# Fitting a nanobody to Kin of IRRE-like protein 3

The surface this nanobody covers on Kin of IRRE-like protein 3 is made mostly of β-strands, with a few loop residues alongside. All structures and binding outcomes here are computed, not measured.

Target sequence: GSSGSSGTLTVNGPPIISSTQTQHALHGEKGQIKCFIRSTPPPDRIAWSWKENVLESGTSGRYTVETISTEEGVISTLTISNIVRADFQTIYNCTAWNSFGSDTEIIRLKEQGSEMSGPSSG

Starting nanobody: QVQLQESGGGLVQAGGSLRLSCAAAGRTDSISDVGWFRQAPGKEREFVGTMNLIAGLTYYADSVKGRFIISRDNAKNTVYLQMNSLKPEDTAVYYCAARLKDEKRSEGFHYWGQGTQVTVSS

In silico complex, binder last:
Amino acid sequence: GSSGSSGTLTVNGPPIISSTQTQHALHGEKGQIKCFIRSTPPPDRIAWSWKENVLESGTSGRYTVETISTEEGVISTLTISNIVRADFQTIYNCTAWNSFGSDTEIIRLKEQGSEMSGPSSG
Amino acid sequence: QVQLQESGGGLVQAGGSLRLSCAAAGRTDSISDVGWFRQAPGKEREFVGTMNLIAGLTYYADSVKGRFIISRDNAKNTVYLQMNSLKPEDTAVYYCAARLKDEKRSEGFHYWGQGTQVTVSS
């Protein structure tokens, strides 16, 4: 069958995550990575993951997850208390779920200033 | 673009186990999520669980948590639903469904299998 809903303003579906896929931090300082989630129905679960680690809320080691609901959607923030060089080699995933499915945004952390010498220097 | 085929359904006694398979063909490298859903006669389709293939994380409905396990065999492009400690209430047609990485804005999972019947006798 073709599309069943046309012109409706309220549509259930999996979460939709948007964020800048490359975000920046400074070695030795606190870094934050943000994930913006639009979800109807609202998300049942949000998790940050990297390598074999998963953190849904609160603090584990250098990492803290805080999630805030706003009128525009849900914002989840992964805070890394002290950025080390290995963090720039790590891929961070933000994942959200509801009963219609899930979505994941892949976020890479880049040392601030390291890409400014690239191809646009001409 | 993606075709899904469920298998492994059948008749099983309460307390028993059954493993469903969801074999994917086509643009399988583009699949971001595989979900399992079920529908009993006269009832609405019910979410069972999902695997987000990007993050490697699973999420389950409360009614099956601890009893059902989703896993993946990358070499076979197949996702499994291991169903343990089955109850008569688990009787339903089980569907697998997929979302692609570049189709985030659909109302839900876009690709669906034909379903496989699971019947749990008391």

Numbering runs sequentially along each chain, without an antibody scheme. At the outset, the binder's CDR2 lies across the target's Arg45, Trp97 and Thr104, CDR1 reaches Ser102, and CDR3 extends toward Pro14. Each mutant is compared with the working design, the best one so far.

## T50R and Y59S

Imagine a mutant that differs from the starting design only by T50R and Y59S. How would its affinity compare?

Result: Predicted affinity is much lower, and no reliable pose emerges. In CDR2, Tyr59 hydrogen-bonds to the target's Asp44 and rests against Arg45 and Trp97, a span serine cannot cover. The binder's Thr50 only grazes the target's Trp97, Gly101 and Ser102, where arginine may lack room. Either edit could be responsible.

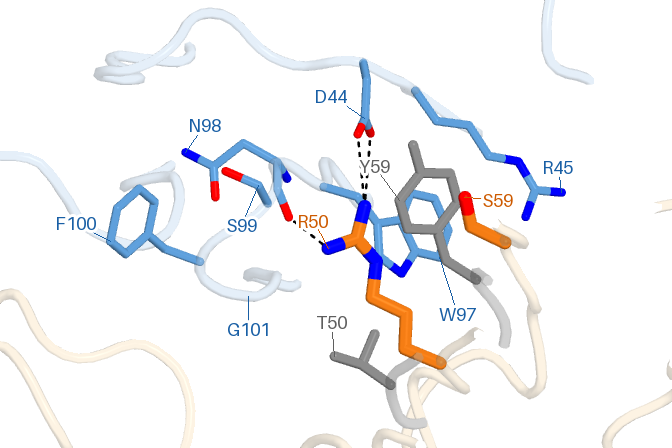
T50R and Y59S near the target's Asp44, Arg45 and Trp97, with old side chains gray, new ones orange and target residues blue. Each close-up shows one of several predicted models, with close polar atoms joined by dashes; some don't hold up in repeat predictions, and the text doesn't count them.

## E107D

Does E107D hurt binding?

Result: No, predicted binding is essentially unchanged, and the starting design stays. Glu107 in CDR3 leans on the target's Val11, while the shorter aspartate only brushes Pro14. The Val11 contact seems to be worth little.

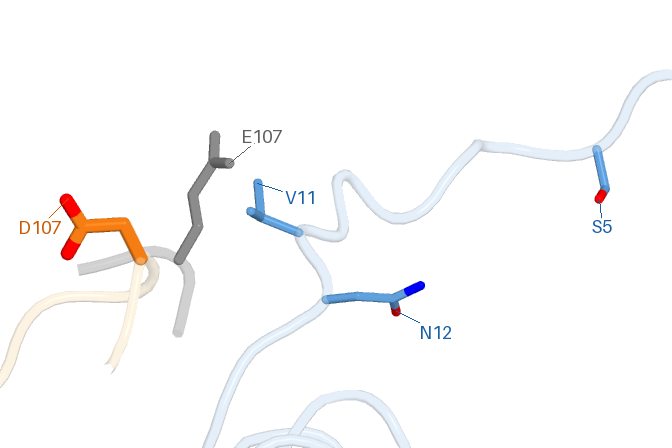
E107D beside the target's Val11 and Asn12.

## Y59H, E107V and H110G

Do Y59H, E107V and H110G weaken the interaction?

Result: No, the modelled interaction tightens, and this mutant becomes the working design. The binder's His59 keeps a ring against the target's Arg45 and Trp97 but gives up tyrosine's hydrogen bond to Asp44, which is apparently dispensable. In CDR3, Val107 leaves the target's Val11 and just grazes Pro14, and position 110 has no lasting contact before or after. These contacts do not explain the gain, and no single edit can claim it.

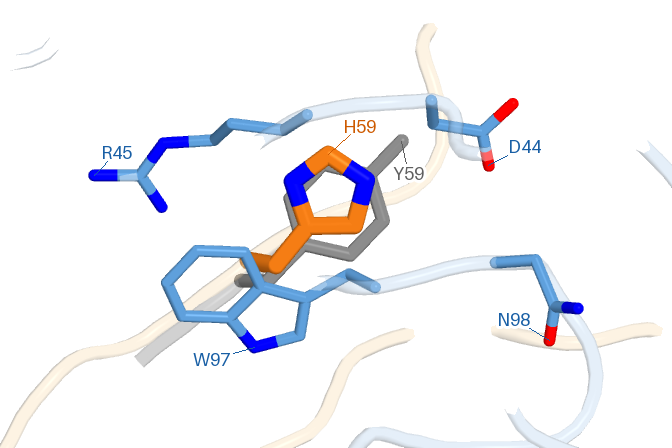
Y59H beside the target's Asp44, Arg45 and Trp97.

## A55S, L57I and G110R

How would you describe the impact of A55S, L57I and G110R?

Result: Strongly negative by prediction, with no dependable pose. In CDR2, Ala55 sits against the target's Asn93, and Leu57 against Val54 and Trp97. The edits add a hydroxyl to the first, reshape the second and put a large cation at the binder's previously contact-free position 110. This mutant cannot separate their effects.

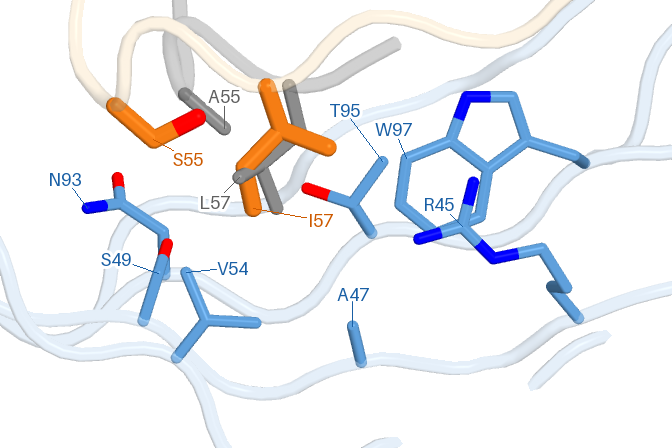
L57I and A55S near the target's Val54, Asn93 and Trp97.

## L57I

With L57I alone, is binding tightened or loosened?

Result: Loosened, according to the model. Isoleucine still meets the target's Val54 and Trp97, and the binder's Lys104 even gains salt bridges to Asp103 and Glu105 and a hydrogen bond to the Ile17 backbone. The contacts therefore do not account for the loss. Isoleucine branches closer to the backbone than leucine and perhaps fits less comfortably.

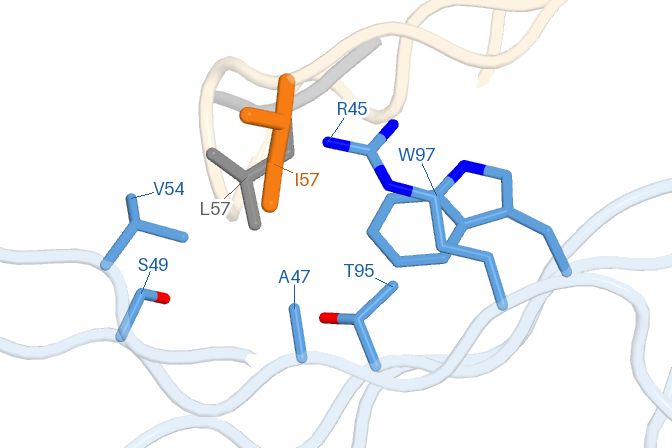
L57I beside the target's Val54 and Trp97.

## L57I, F109W and G110E

Suppose the working design takes L57I, F109W and G110E. How would its affinity compare?

Result: Far lower affinity is predicted, and the binder finds no convincing pose. Phe109 in CDR3 lies against the target's Phe100 and Gly101, where tryptophan may be too large. Glutamate also removes glycine's flexibility at the binder's position 110. L57I alone costs less, so one or both CDR3 edits probably add to the damage.

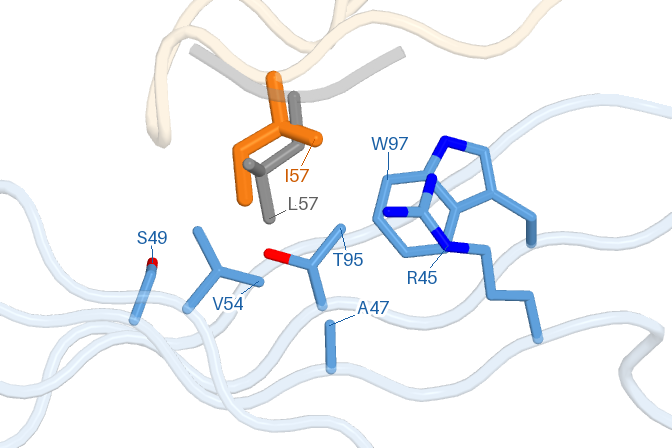
L57I near the target's Val54, Thr95 and Trp97.

## D33Q and T58E

Do D33Q and T58E hurt binding?

Result: Yes, predicted binding suffers. In CDR1, Gln33 keeps aspartate's hydrogen bond to the target's Ser102, adds one to its backbone and presses against it. In CDR2, position 58 keeps its backbone hydrogen bond to the target's Arg45, while the binder's Asn52 loses touch with Thr95. The cause is unclear, but extra hydrogen bonds evidently do not guarantee a better design.

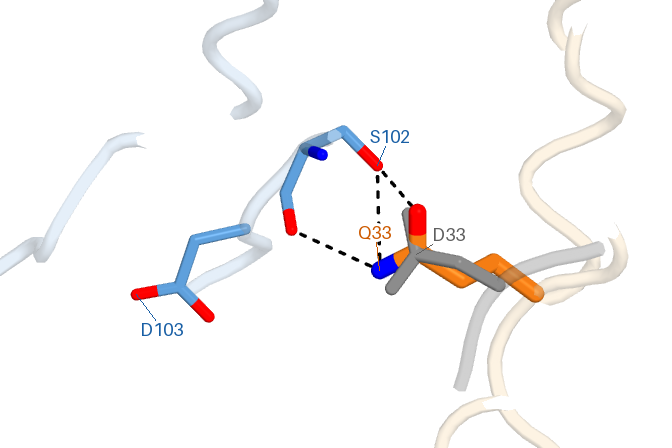
D33Q beside the target's Ser102 and Asp103.

## N52Y, I54S and T58Y

Do N52Y, I54S and T58Y weaken the interaction?

Result: Yes, the prediction is a severe weakening, with no trustworthy pose. The binder's Asn52 hydrogen-bonds to the target's Ser102 and Thr104, a compact arrangement tyrosine is unlikely to reproduce. Serine removes most of the nonpolar surface that the binder's Ile54 lays on Thr104 and Ile106. Position 58 gains bulk as well, so the blame cannot be assigned.

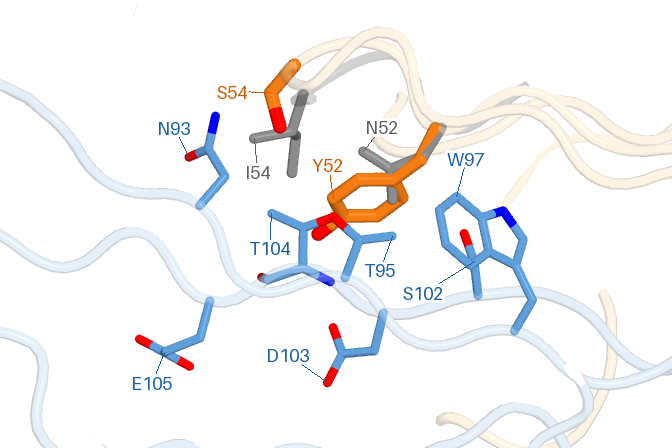
N52Y and I54S, laid onto the earlier design's pose, near the target's Thr95, Ser102 and Thr104.

## H59W

What is the impact of H59W on binding?

Result: Negative, as computed. Tryptophan keeps histidine's contacts with the target's Arg45 and Trp97 and adds Asp44 and Asn98. Elsewhere, though, the binder's framework residue Phe47 comes off the target's Ser99, and its Phe109 comes off Gly101. The larger ring may prop the binder away from that loop.

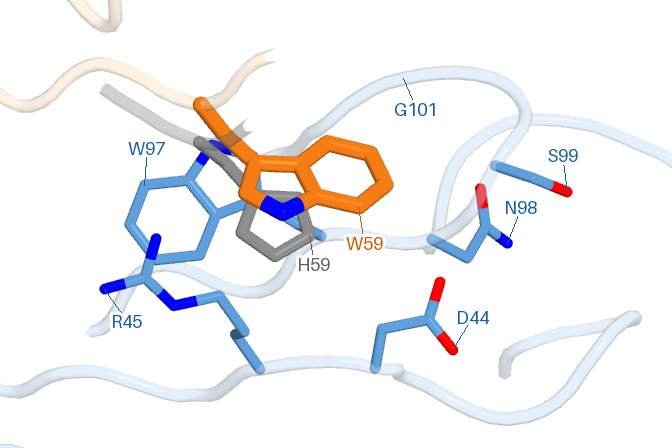
H59W among the target's Asp44, Arg45, Trp97 and Asn98.

## N52R, A55E and T58V

With N52R, A55E and T58V, is binding tightened or loosened?

Result: Greatly loosened in the model, which settles on no clear pose. Long, charged side chains replace the binder's Asn52, which bonds to the target's Ser102 and Thr104, and its Ala55, which nestles against Asn93. Crowding is plausible. Valine is about the size of the binder's Thr58 and could in principle keep its backbone bond to Arg45, but no edit is isolated.

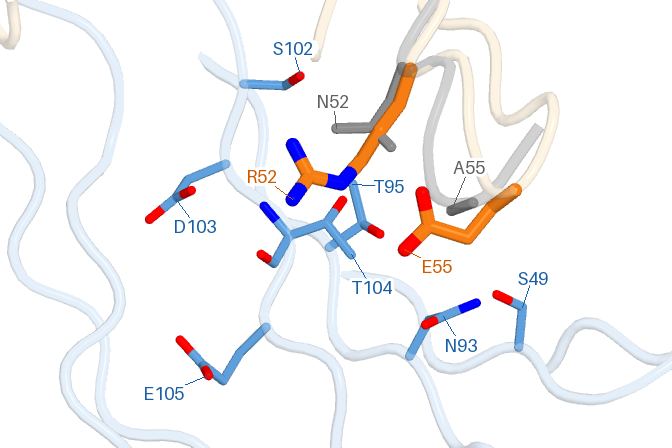
N52R and A55E, laid onto the earlier design's pose, near the target's Asn93, Ser102 and Thr104.

## D33E

Imagine a mutant that differs from the working design only by D33E. How would its affinity compare?

Result: Predicted affinity is higher, and the edit is carried forward. The binder's Glu33 keeps the hydrogen bond to the target's Ser102, adds one to its backbone and settles against Gly101 and Ser102. One extra methylene seems to give the carboxylate the reach it needs. The binder's Asn52 again leaves the target's Thr95, so losing that contact is unlikely to explain the earlier D33Q and T58E result.

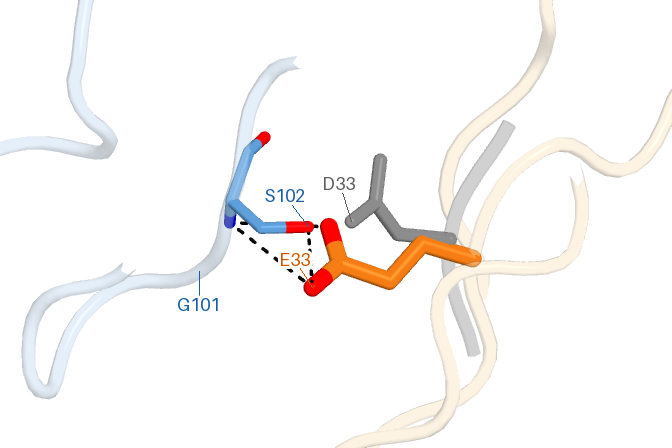
D33E beside the target's Gly101 and Ser102.

## N52R and R105Q

Do N52R and R105Q hurt binding?

Result: Yes, predicted binding falls sharply, and the pose shifts. The binder's Arg52 keeps a hydrogen bond to the target's Thr104 but abandons Ser102 for Asn93 and Thr95. In CDR3, Gln105 loses arginine's contact with the target's Ile16 and hardly reaches Asp103. The binder's Phe47 and Thr50 pick up contacts, but its Glu33 loses its packing and its bond to the Ser102 backbone. The longer Arg52 may be displacing the binder, although Gln105 could also contribute.

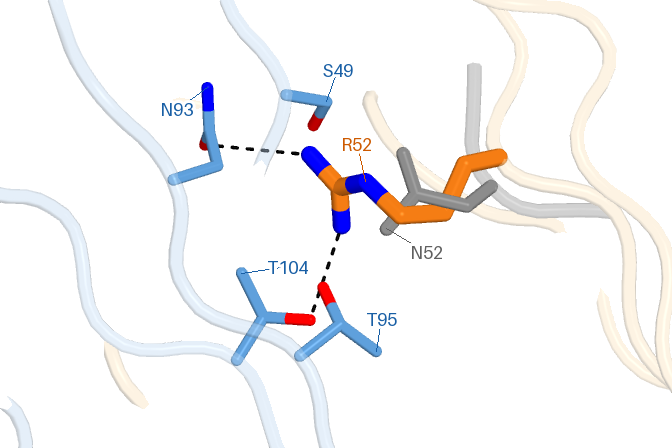
N52R, with the earlier binder superimposed, near the target's Asn93, Thr95 and Thr104.

## L57G

Does L57G weaken the interaction?

Result: Yes, the modelled interaction is much weaker. Without a side chain, the binder's position 57 loses the target's Val54 and scarcely meets Trp97. New contacts from the binder's Ala55 to Asn93 and His59 to Asp44 do not compensate. Leucine's cover over this hydrophobic patch appears important.

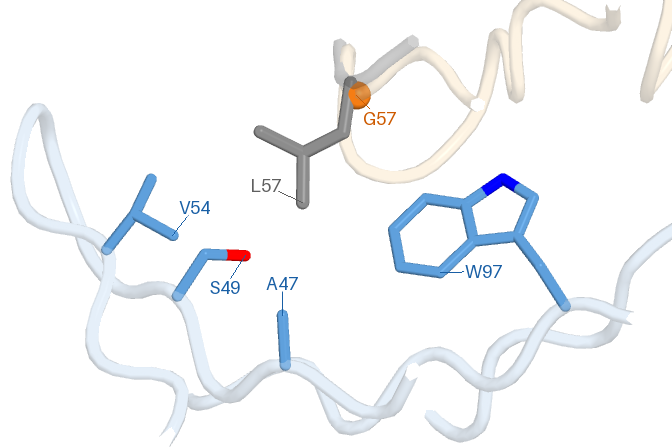
L57G beside the target's Val54 and Trp97.

## L57Y

How would you describe the impact of L57Y?

Result: Strongly negative by prediction, with no reliable pose. A rigid ring with a hydroxyl probably cannot fit where leucine meets the target's Val54 and Trp97. Taken with isoleucine and glycine, this suggests that the site selects for both size and shape.

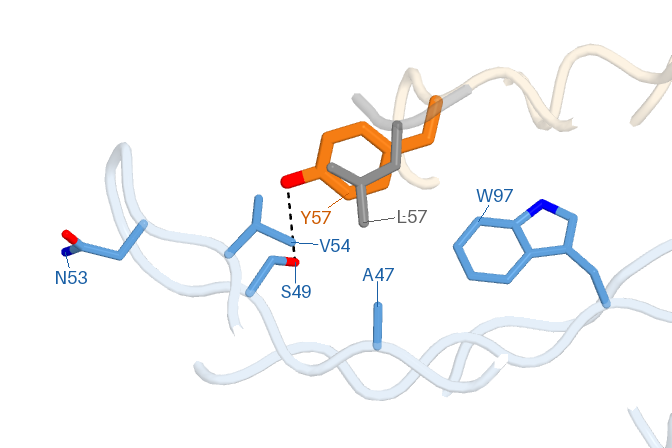
L57Y near the target's Asn53, Val54 and Trp97.

## T58L and S106R

With T58L and S106R, is binding tightened or loosened?

Result: Tightened, the model suggests, and both edits join the working design. The binder's Leu58 preserves the backbone hydrogen bond to the target's Arg45. In CDR3, Ser106 only skims the target's Pro14, whereas Arg106 lies against Ile16. That packing may outweigh the repulsion expected from the target's nearby Arg38, but neither edit is tested alone.

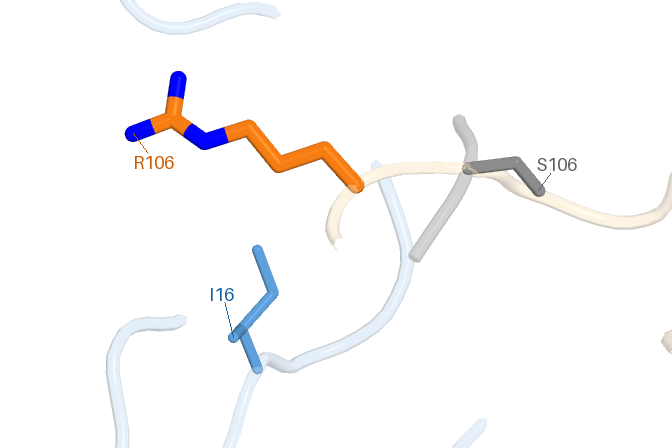
S106R beside the target's Ile16.

## E33Q and F109N

Picture the working design with E33Q and F109N. How would its affinity compare?

Result: Predicted affinity is lower. The binder's Gln33 keeps both hydrogen bonds to the target's Ser102 but no longer packs against it or Gly101. Its Asn109 trades phenylalanine's contact with Gly101 for a hydrogen bond to the Phe100 backbone. The binder's Phe37 also reaches Phe100, and its Arg99 and Lys104 bond to the target's backbone. These gains apparently fail to offset the lost packing or the lost charge at position 33.

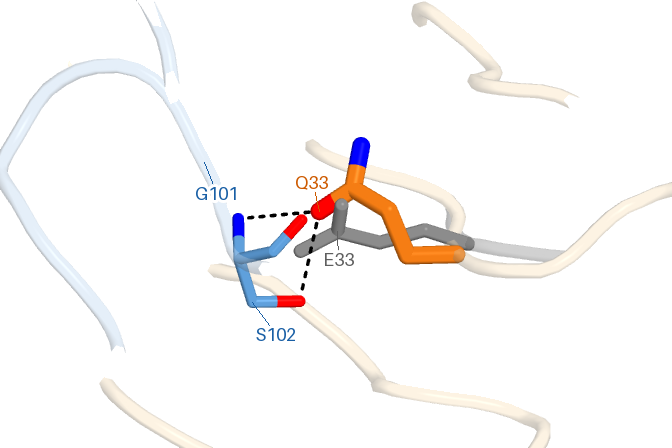
E33Q beside the target's Gly101 and Ser102.

## What this target wants

The best design carries D33E, T58L, Y59H, S106R, E107V and H110G. It is predicted to bind far better than the start, with a confidently modelled interface.

Final nanobody: QVQLQESGGGLVQAGGSLRLSCAAAGRTDSISEVGWFRQAPGKEREFVGTMNLIAGLLHYADSVKGRFIISRDNAKNTVYLQMNSLKPEDTAVYYCAARLKDEKRRVGFGYWGQGTQVTVSS

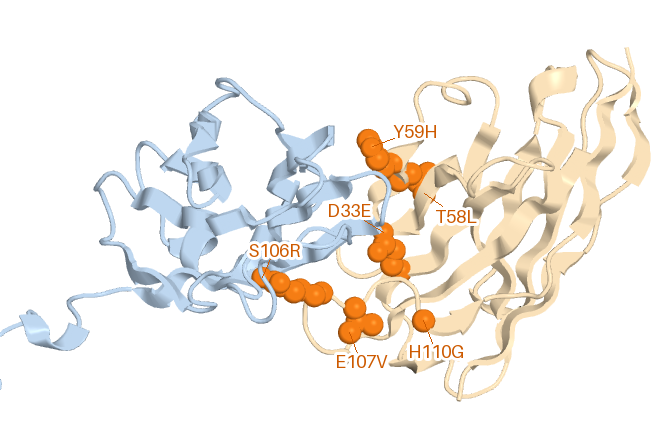
The final complex, with the target pale blue, the binder pale orange and side chains that differ from the start as orange spheres.

Around the target's Trp97, the predictions favor a close fit: leucine at binder position 57 and a modest ring, histidine, at 59, which also meets Arg45. Position 58 holds Arg45 through its backbone and accommodates leucine.

Along the target's Ser102 and Thr104, they favor well-placed hydrogen bonds from the binder's Glu33, Asn52 and Arg99. The best design surrounds these with nonpolar contacts, from its Ile54 to Thr104 and Ile106, Phe47 to Ser99, and Phe109 to Gly101. Its Arg105 and Arg106 both cover the target's Ile16, and Arg105 forms salt bridges with Asp103 and Glu105.

The predictions argue against isoleucine, glycine or tyrosine at binder position 57, and against tryptophan at 59. Bulky residues at 52 and glutamine at 33 also look unfavorable, though they appear only alongside other edits. Above all, the models favor preserving the fit of the whole interface over adding contacts at one spot.